# Substitutions in a minibinder against a Frankiaceae DUF3515 protein

The target was a DUF3515 domain-containing protein from Frankiaceae, possibly represented here by a single domain. Its site comprised a strand, the loops at either end, a helix, and neighboring strand and loop residues.

Target sequence: MAIIGAPAPAGADRASCEALTAALPDSLGDGLDRREVEPPAPTTAAFGSDPVVLTCGASGVAATYRPDSTLSEVDQVAWFTEDVGSQVRYSTPTRTPQVVLTLPADRQAFEVLVALAPAVRAHTRSTTA

Starting minibinder, 63 residues: SNSVTVRFPFEDGDTLLPVTLTVDNPRIGDEYEEVVVLDGIPYRIYYYVNKRGLIEVYDVERL

The predicted pose of the binder on its target:
Amino acid sequence: MAIIGAPAPAGADRASCEALTAALPDSLGDGLDRREVEPPAPTTAAFGSDPVVLTCGASGVAATYRPDSTLSEVDQVAWFTEDVGSQVRYSTPTRTPQVVLTLPADRQAFEVLVALAPAVRAHTRSTTA
Amino acid sequence: SNSVTVRFPFEDGDTLLPVTLTVDNPRIGDEYEEVVVLDGIPYRIYYYVNKRGLIEVYDVERL
Repeated sequence: MAIIGAPAPAGADRASCEALTAALPDSLGDGLDRREVEPPAPTTAAFGSDPVVLTCGASGVAATYRPDSTLSEVDQVAWFTEDVGSQVRYSTPTRTPQVVLTLPADRQAFEVLVALAPAVRAHTRSTTA
Repeated sequence: SNSVTVRFPFEDGDTLLPVTLTVDNPRIGDEYEEVVVLDGIPYRIYYYVNKRGLIEVYDVERL
């Protein structure tokens, strides 16, 4: 899977993102087996053929995000949702390092977010304390 | 056993009041309603589990 623009966080955020991506499951559900990323990016993971892409350590929150934006929380991880054409983008604006996930608009997000929650909780921290 | 929650600010006059709605073991298409009192005013909030498996509010009725 070719990835353009993978985040390059530094210091502790890089270490957290590398640990996060290493802790991700081998599959996020039906048809979402983990696949290799080209070039190697230890802050990025890809799954399936249409694909689901996770990046860790993105700088700045989504341009449309506001502190009063609606968030969806799955297993204690809160996500900001954006429609991006045929894909939906989920991000964690209230956690550091920030996680960004894109998946096809026709895929059920809840099961994917459940599968991700342990790694995200273990390797990111809430910034709203 | 998994749950989904939506958190959003509800605007009531000049005040933004946080609203939290939770569904345990969500199933796509299931519909819910909840009465909440926001700044002394009762509202009925109608919501459902959308095709993503997440909560979507589709109506609010001031009581």

All structures and outcomes were computed, and none was tested by experiment.

In the starting model, the binder's first strand paired with the target strand at Leu71 and Glu73, while binder loops met the target helix around Phe110. At each step, a script made one or more substitutions in the incumbent, the best design up to that point.

## Step 1: N2F

N2F was expected to make binding much weaker. In the binder's N-terminal loop, Asn2 had hydrogen-bonded to target Asp75 and rested against Phe110 and Val114. The variant could not be placed reliably on the target, perhaps because phenylalanine brought a rigid ring and no polar group to a partly acidic patch. The starting design was retained.

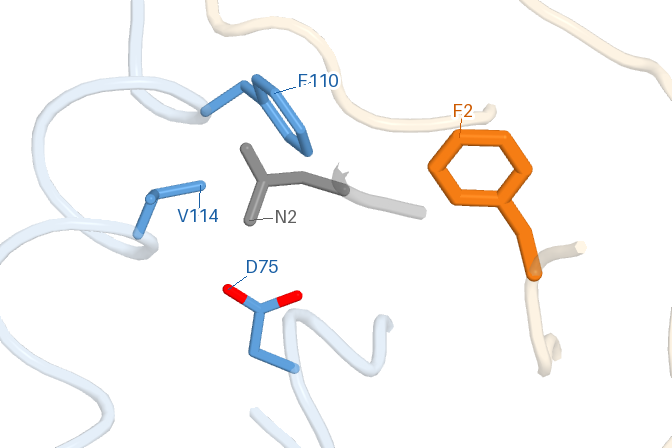
N2F is overlaid on the earlier design's pose, with the old side chain gray, the new one orange, and target Asp75, Phe110 and Val114 blue. In every panel, a dashed line is a polar contact in that particular model; the text goes by what most predictions agree on, which may be fewer bonds.

## Step 2: P9H

With P9H in place, the binder was predicted to outbind the incumbent by a wide margin. Pro9, in the first strand, had packed against target Asp68. Histidine kept that contact and added a hydrogen bond to the Asp68 backbone. Proline cannot donate hydrogen bonds, so this new anchor plausibly explained the gain. The variant became the incumbent.

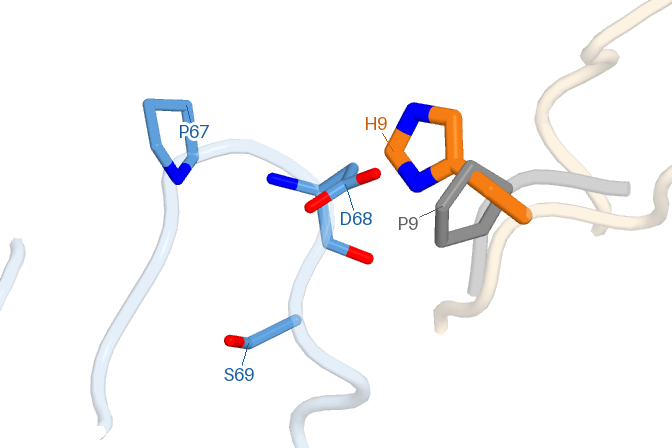
P9H is shown with target Pro67, Asp68 and Ser69.

## Step 3: P26A

The computed verdict on P26A was strongly detrimental. Binder Pro26 had lain in a loop against target Phe110, and with alanine no dependable complex emerged. Proline both restrains a loop and offers a ring for aromatic packing, and either loss could have mattered. The substitution was discarded.

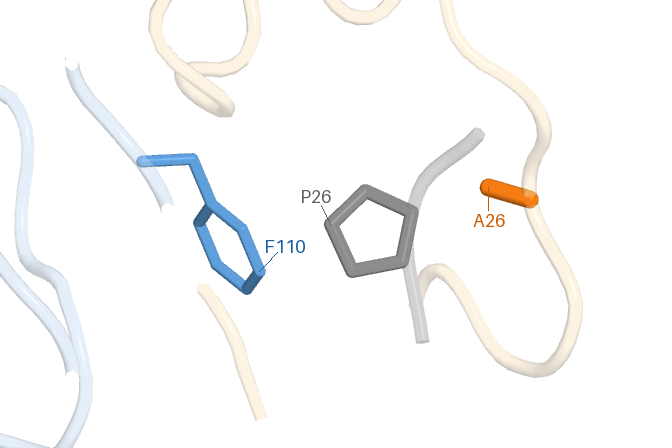
P26A is overlaid on the earlier pose beside target Phe110.

## Step 4: T5N

The T5N variant's predicted affinity fell sharply. This first-strand position kept its backbone hydrogen bond with target Glu73, and asparagine added a side-chain bond to the same residue, but binder Arg7 lost its salt bridge to Glu73. That exchange, or asparagine's lower preference for strands, may have been responsible. Thr5 stayed.

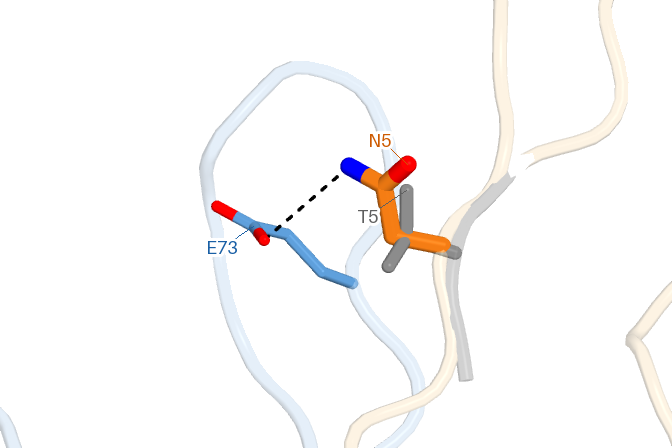
T5N is shown with target Glu73.

## Step 5: R52L

There was reason to expect far weaker binding from R52L. From a binder loop, Arg52 had formed a salt bridge with target Asp83, packed against Val88, and made backbone hydrogen bonds with Ala109 and Phe110. The variant had no trustworthy binding mode. Losing the charge probably contributed, as may leucine's shorter, branched shape. Arg52 was kept.

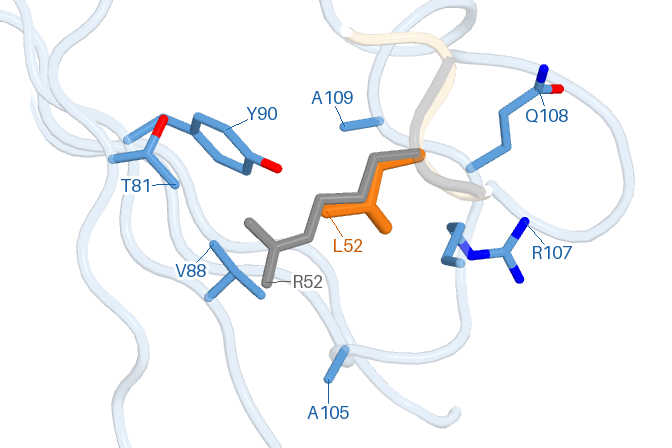
R52L is overlaid on the earlier pose among target residues including Val88, Tyr90 and Ala109.

## Step 6: R52Y

Carrying R52Y, the binder was predicted to underperform the incumbent. Tyrosine preserved the loop's backbone bonds and its contact with target Val88, and also reached Ala105, but the salt bridge to Asp83 was gone. Extra packing apparently could not replace the charge pair, and the variant was dropped.

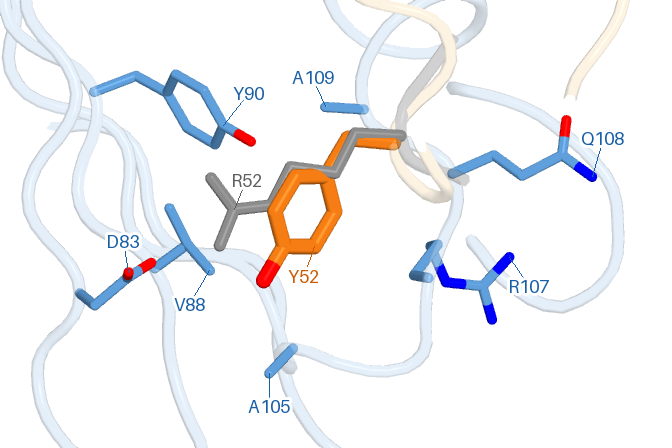
R52Y is shown with target residues including Asp83, Val88 and Ala105.

## Step 7: V4I

Modelling judged V4I highly detrimental. Val4, in the binder's first strand, had packed against target Phe110. Isoleucine, larger by one carbon, kept that contact and also touched Val74. These contacts did not explain the decline. The incumbent was unchanged.

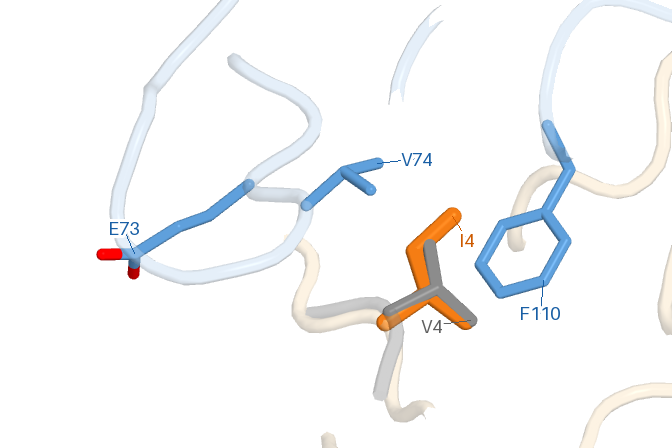
V4I is shown with target Glu73, Val74 and Phe110.

## Step 8: S3K

The S3K variant's computed affinity decreased. Ser3, early in the binder's first strand, had hydrogen-bonded to target Asp75 through its backbone, and lysine did likewise. The added positive charge formed no salt bridge with that aspartate, and the contacts left the loss unexplained. Ser3 was retained.

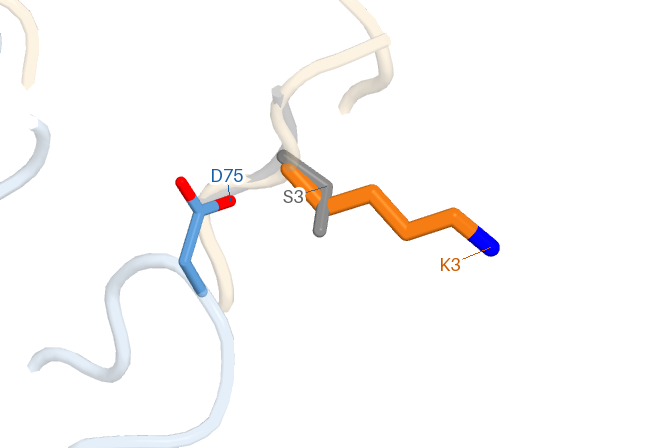
S3K is shown with target Asp75.

## Step 9: S3L

S3L was expected to make binding neither stronger nor weaker. The backbone bonds to target Asp75 persisted, while binder Leu54 lost contact with target Tyr90. Because those bonds did not use the serine hydroxyl, leucine could apparently stand in, but it offered no advantage and was not adopted.

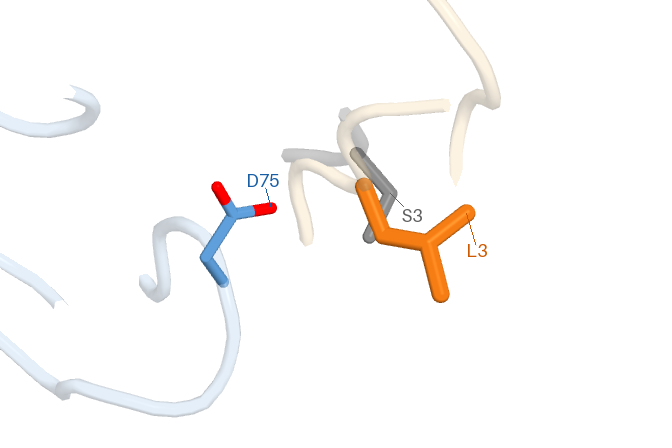
S3L is shown with target Asp75.

## Step 10: P26V

With P26V, the binder was predicted to fall far short of the incumbent. The loop proline that had met target Phe110 was again removed, and again the complex could not be modelled with confidence. Valine is nonpolar and similar in size, which suggested that proline's ring shape or backbone restraint mattered more than its bulk. Pro26 stayed.

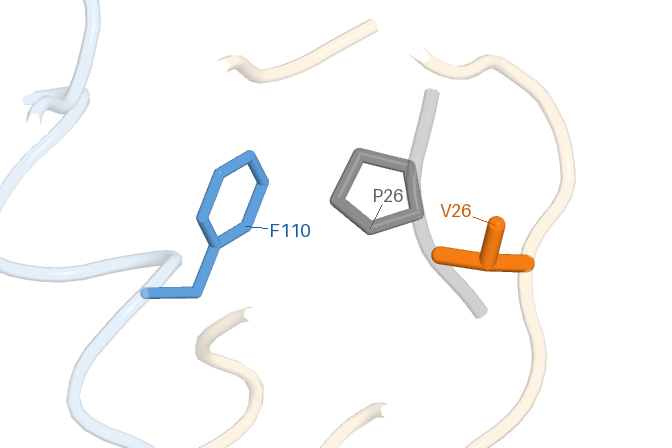
P26V is shown with target Phe110.

## Step 11: V6L

V6L was computed to be beneficial. Val6, in the binder's first strand, had only grazed target Thr70 and Leu71, whereas leucine packed against Thr70. The longer side chain probably closed a gap beside the paired strands. This variant, carrying P9H+V6L, became the incumbent.

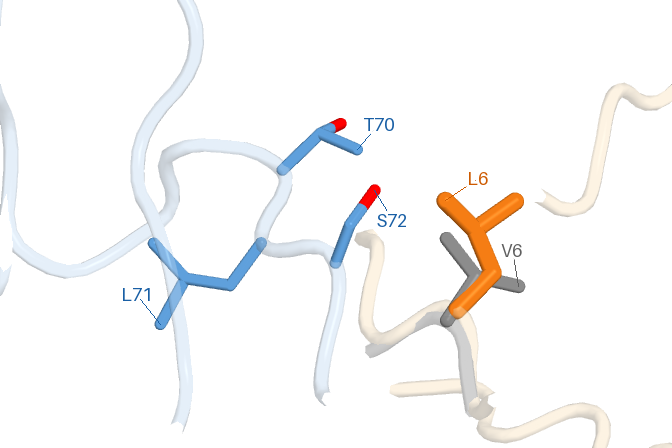
V6L is shown with target Thr70, Leu71 and Ser72.

## Step 12: N2R

The N2R variant's predicted affinity was maintained. Arginine kept the loop's packing against target Phe110 and Val114 and formed a salt bridge with Glu111. However, the contacts of binder Asn2 with target Asp75 disappeared, as did the backbone bonds from binder Ser3 to that residue. Gain and loss seemed to cancel, and the incumbent stood.

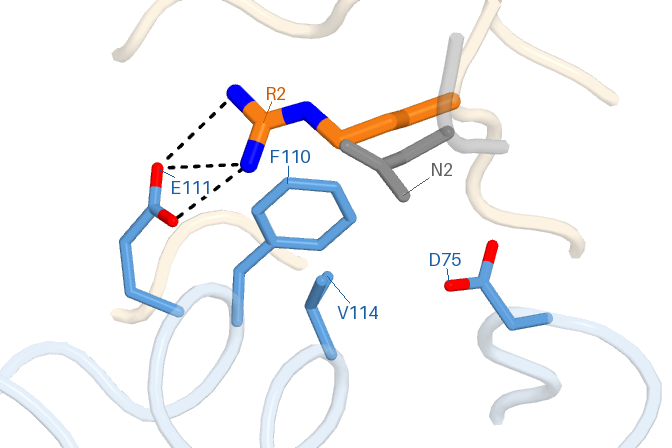
N2R is shown with target Asp75, Phe110, Glu111 and Val114.

## Step 13: N2K+V4I

There was reason to expect stronger binding from N2K+V4I. Like arginine, binder Lys2 lay against target Phe110 and Val114 and paired with Glu111, while binder positions 2 and 3 gave up their bonds to target Asp75. Binder Ile4 kept the contact with target Phe110 and added Ser72.

V4I alone had been strongly unfavorable in an earlier incumbent, where it touched target Val74 instead of Ser72. Its effect therefore seemed to depend on its neighbors, and neither substitution could be credited separately. Both were carried forward.

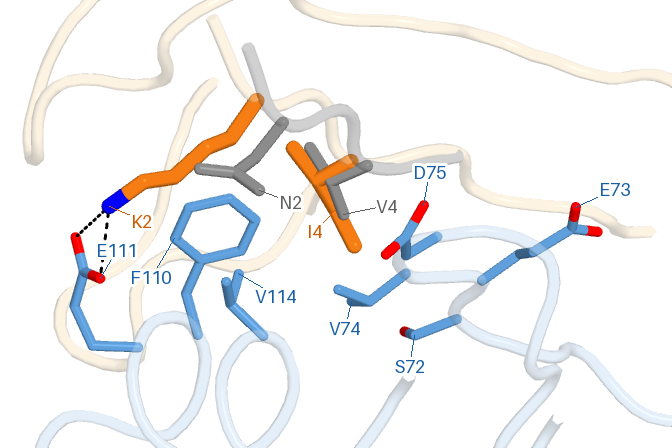
N2K+V4I is shown with target residues including Ser72, Asp75, Phe110 and Glu111.

## Step 14: R7H+K51N

With R7H+K51N in place, the binder was predicted to trail the incumbent. In the first strand, His7 kept the backbone bond with target Leu71, but a hydrogen bond replaced arginine's salt bridge to Glu73. Binder loop position 51 only brushed target Gln108 before and after. The lost charge pair was the likelier cause, although the substitutions were not tested apart. Neither was kept.

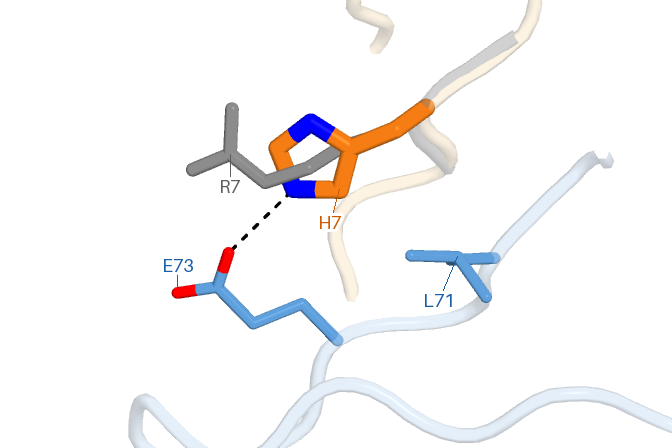
R7H is shown with target Leu71 and Glu73.

## Step 15: P26F

The modelled effect of P26F was detrimental. Phenylalanine still packed against target Phe110, and binder Thr5 gained packing with target Glu73, but binder Lys2 lost both its salt bridge to target Glu111 and its contact with Val114. The larger ring in this loop may have disturbed the fit along the helix. Proline was retained.

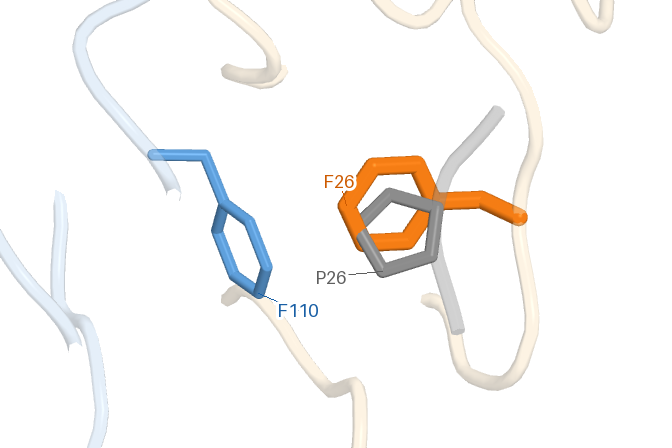
P26F is shown with target Phe110.

## Step 16: I28S

The I28S variant's computed affinity was essentially unchanged. Binder Ile28 had leaned on target Gln108 from a loop, whereas the small, polar serine made no lasting contact. Binder Arg52 gained a hydrogen bond to the backbone of target Ala105. Either the lost packing contributed little or the new bond offset it. The incumbent kept Ile28.

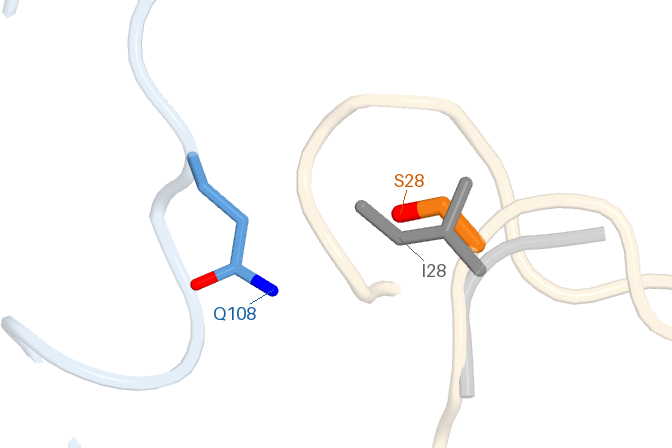
I28S is shown with target Gln108.

## Step 17: S3V

S3V was expected to weaken binding greatly. In this incumbent, Ser3 only skimmed the target around Glu73, Val74 and Asp75, and valine did the same. Elsewhere, binder Leu54 gained contact with target Leu113, while binder Lys2 lost its salt bridge to target Glu111. Branching close to the backbone may have shifted the adjacent lysine, though the direct contacts did not account for so large a loss. Ser3 stayed.

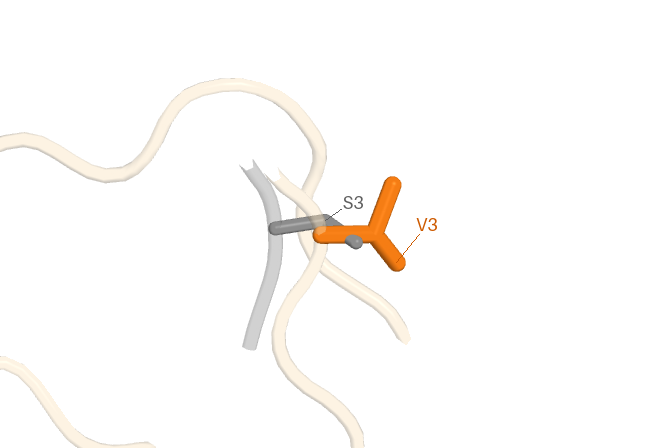
S3V is shown with no target residue near enough to be drawn.

## Step 18: I4M+R52S

With I4M+R52S, the binder was predicted to underperform the incumbent. In the first strand, Met4 packed against target Ser72 and Phe110 as isoleucine had. In the loop, Ser52 kept the backbone bonds with target Ala109 and Phe110 but lost the Asp83 salt bridge and Val88 packing. Shortening Arg52 was the more evident liability, although a cost from methionine could not be excluded. Both were discarded.

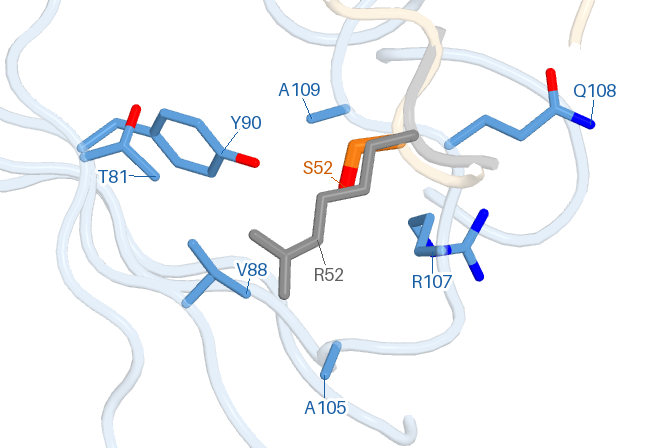
R52S is shown with target residues including Val88, Tyr90 and Ala109.

## Step 19: R7N+H9K

The computed verdict on R7N+H9K was severely detrimental. Binder Arg7 had bonded to target Leu71 and Glu73, and binder His9 to target Asp68. With both first-strand residues replaced, no reliable arrangement on the target was found. Asparagine cannot form a salt bridge, and lysine may not have reproduced histidine's fit, but their effects could not be separated. The incumbent stood.

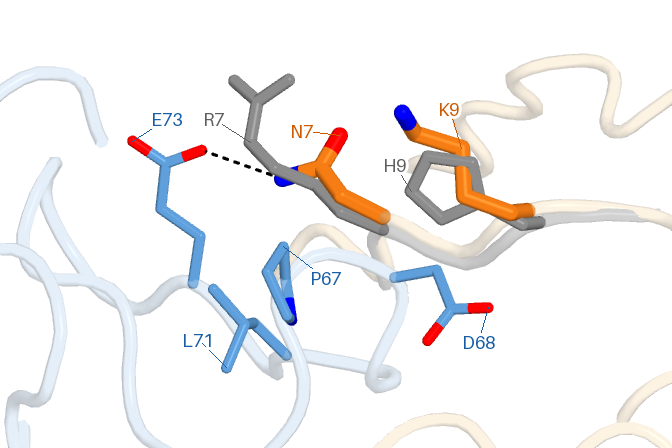
R7N+H9K is shown with target Pro67, Asp68, Leu71 and Glu73.

## Final design: N2K+V4I+V6L+P9H

The best design was the one reached at step 13. It had a confidently modelled interface and was predicted to bind far better than the starting design.

Final sequence: SKSITLRFHFEDGDTLLPVTLTVDNPRIGDEYEEVVVLDGIPYRIYYYVNKRGLIEVYDVERL

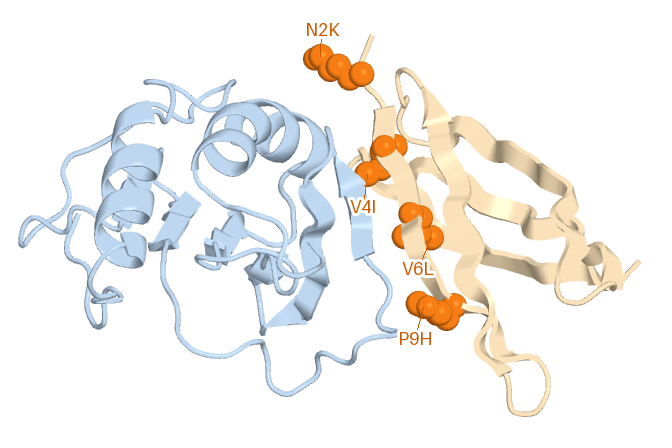
The final complex is shown with the target pale blue, the binder pale orange, and the side chains of N2K+V4I+V6L+P9H as orange spheres.

## What the target wants from a binder

The predictions favored a binder strand paired with target Leu71 and Glu73 and reinforced by its side chains. Histidine at binder position 9 bonded to the target's Asp68 backbone, leucine at 6 joined binder Phe8 against target Thr70, and arginine at 7 formed a salt bridge with target Glu73. Threonine at 5 left that bridge intact, whereas asparagine did not.

Around target Phe110, the models favored closely fitted nonpolar surfaces from binder Pro26, Leu54, and the combination of Lys2 and Ile4. Position 2 accepted a long, positive side chain that could lie along the helix and reach target Glu111. Binder position 52 did best with arginine, which joined packing against target Val88 to a salt bridge with Asp83.

The predictions argued against replacing binder Pro26 or Arg52, placing phenylalanine at 2, or introducing isoleucine at 4 without the accompanying substitutions. Paired substitutions that removed Arg7 also fared poorly. Position 28 tolerated serine and position 3 tolerated leucine, but lysine and valine at 3 were disfavored even though that side chain had little direct contact with the target.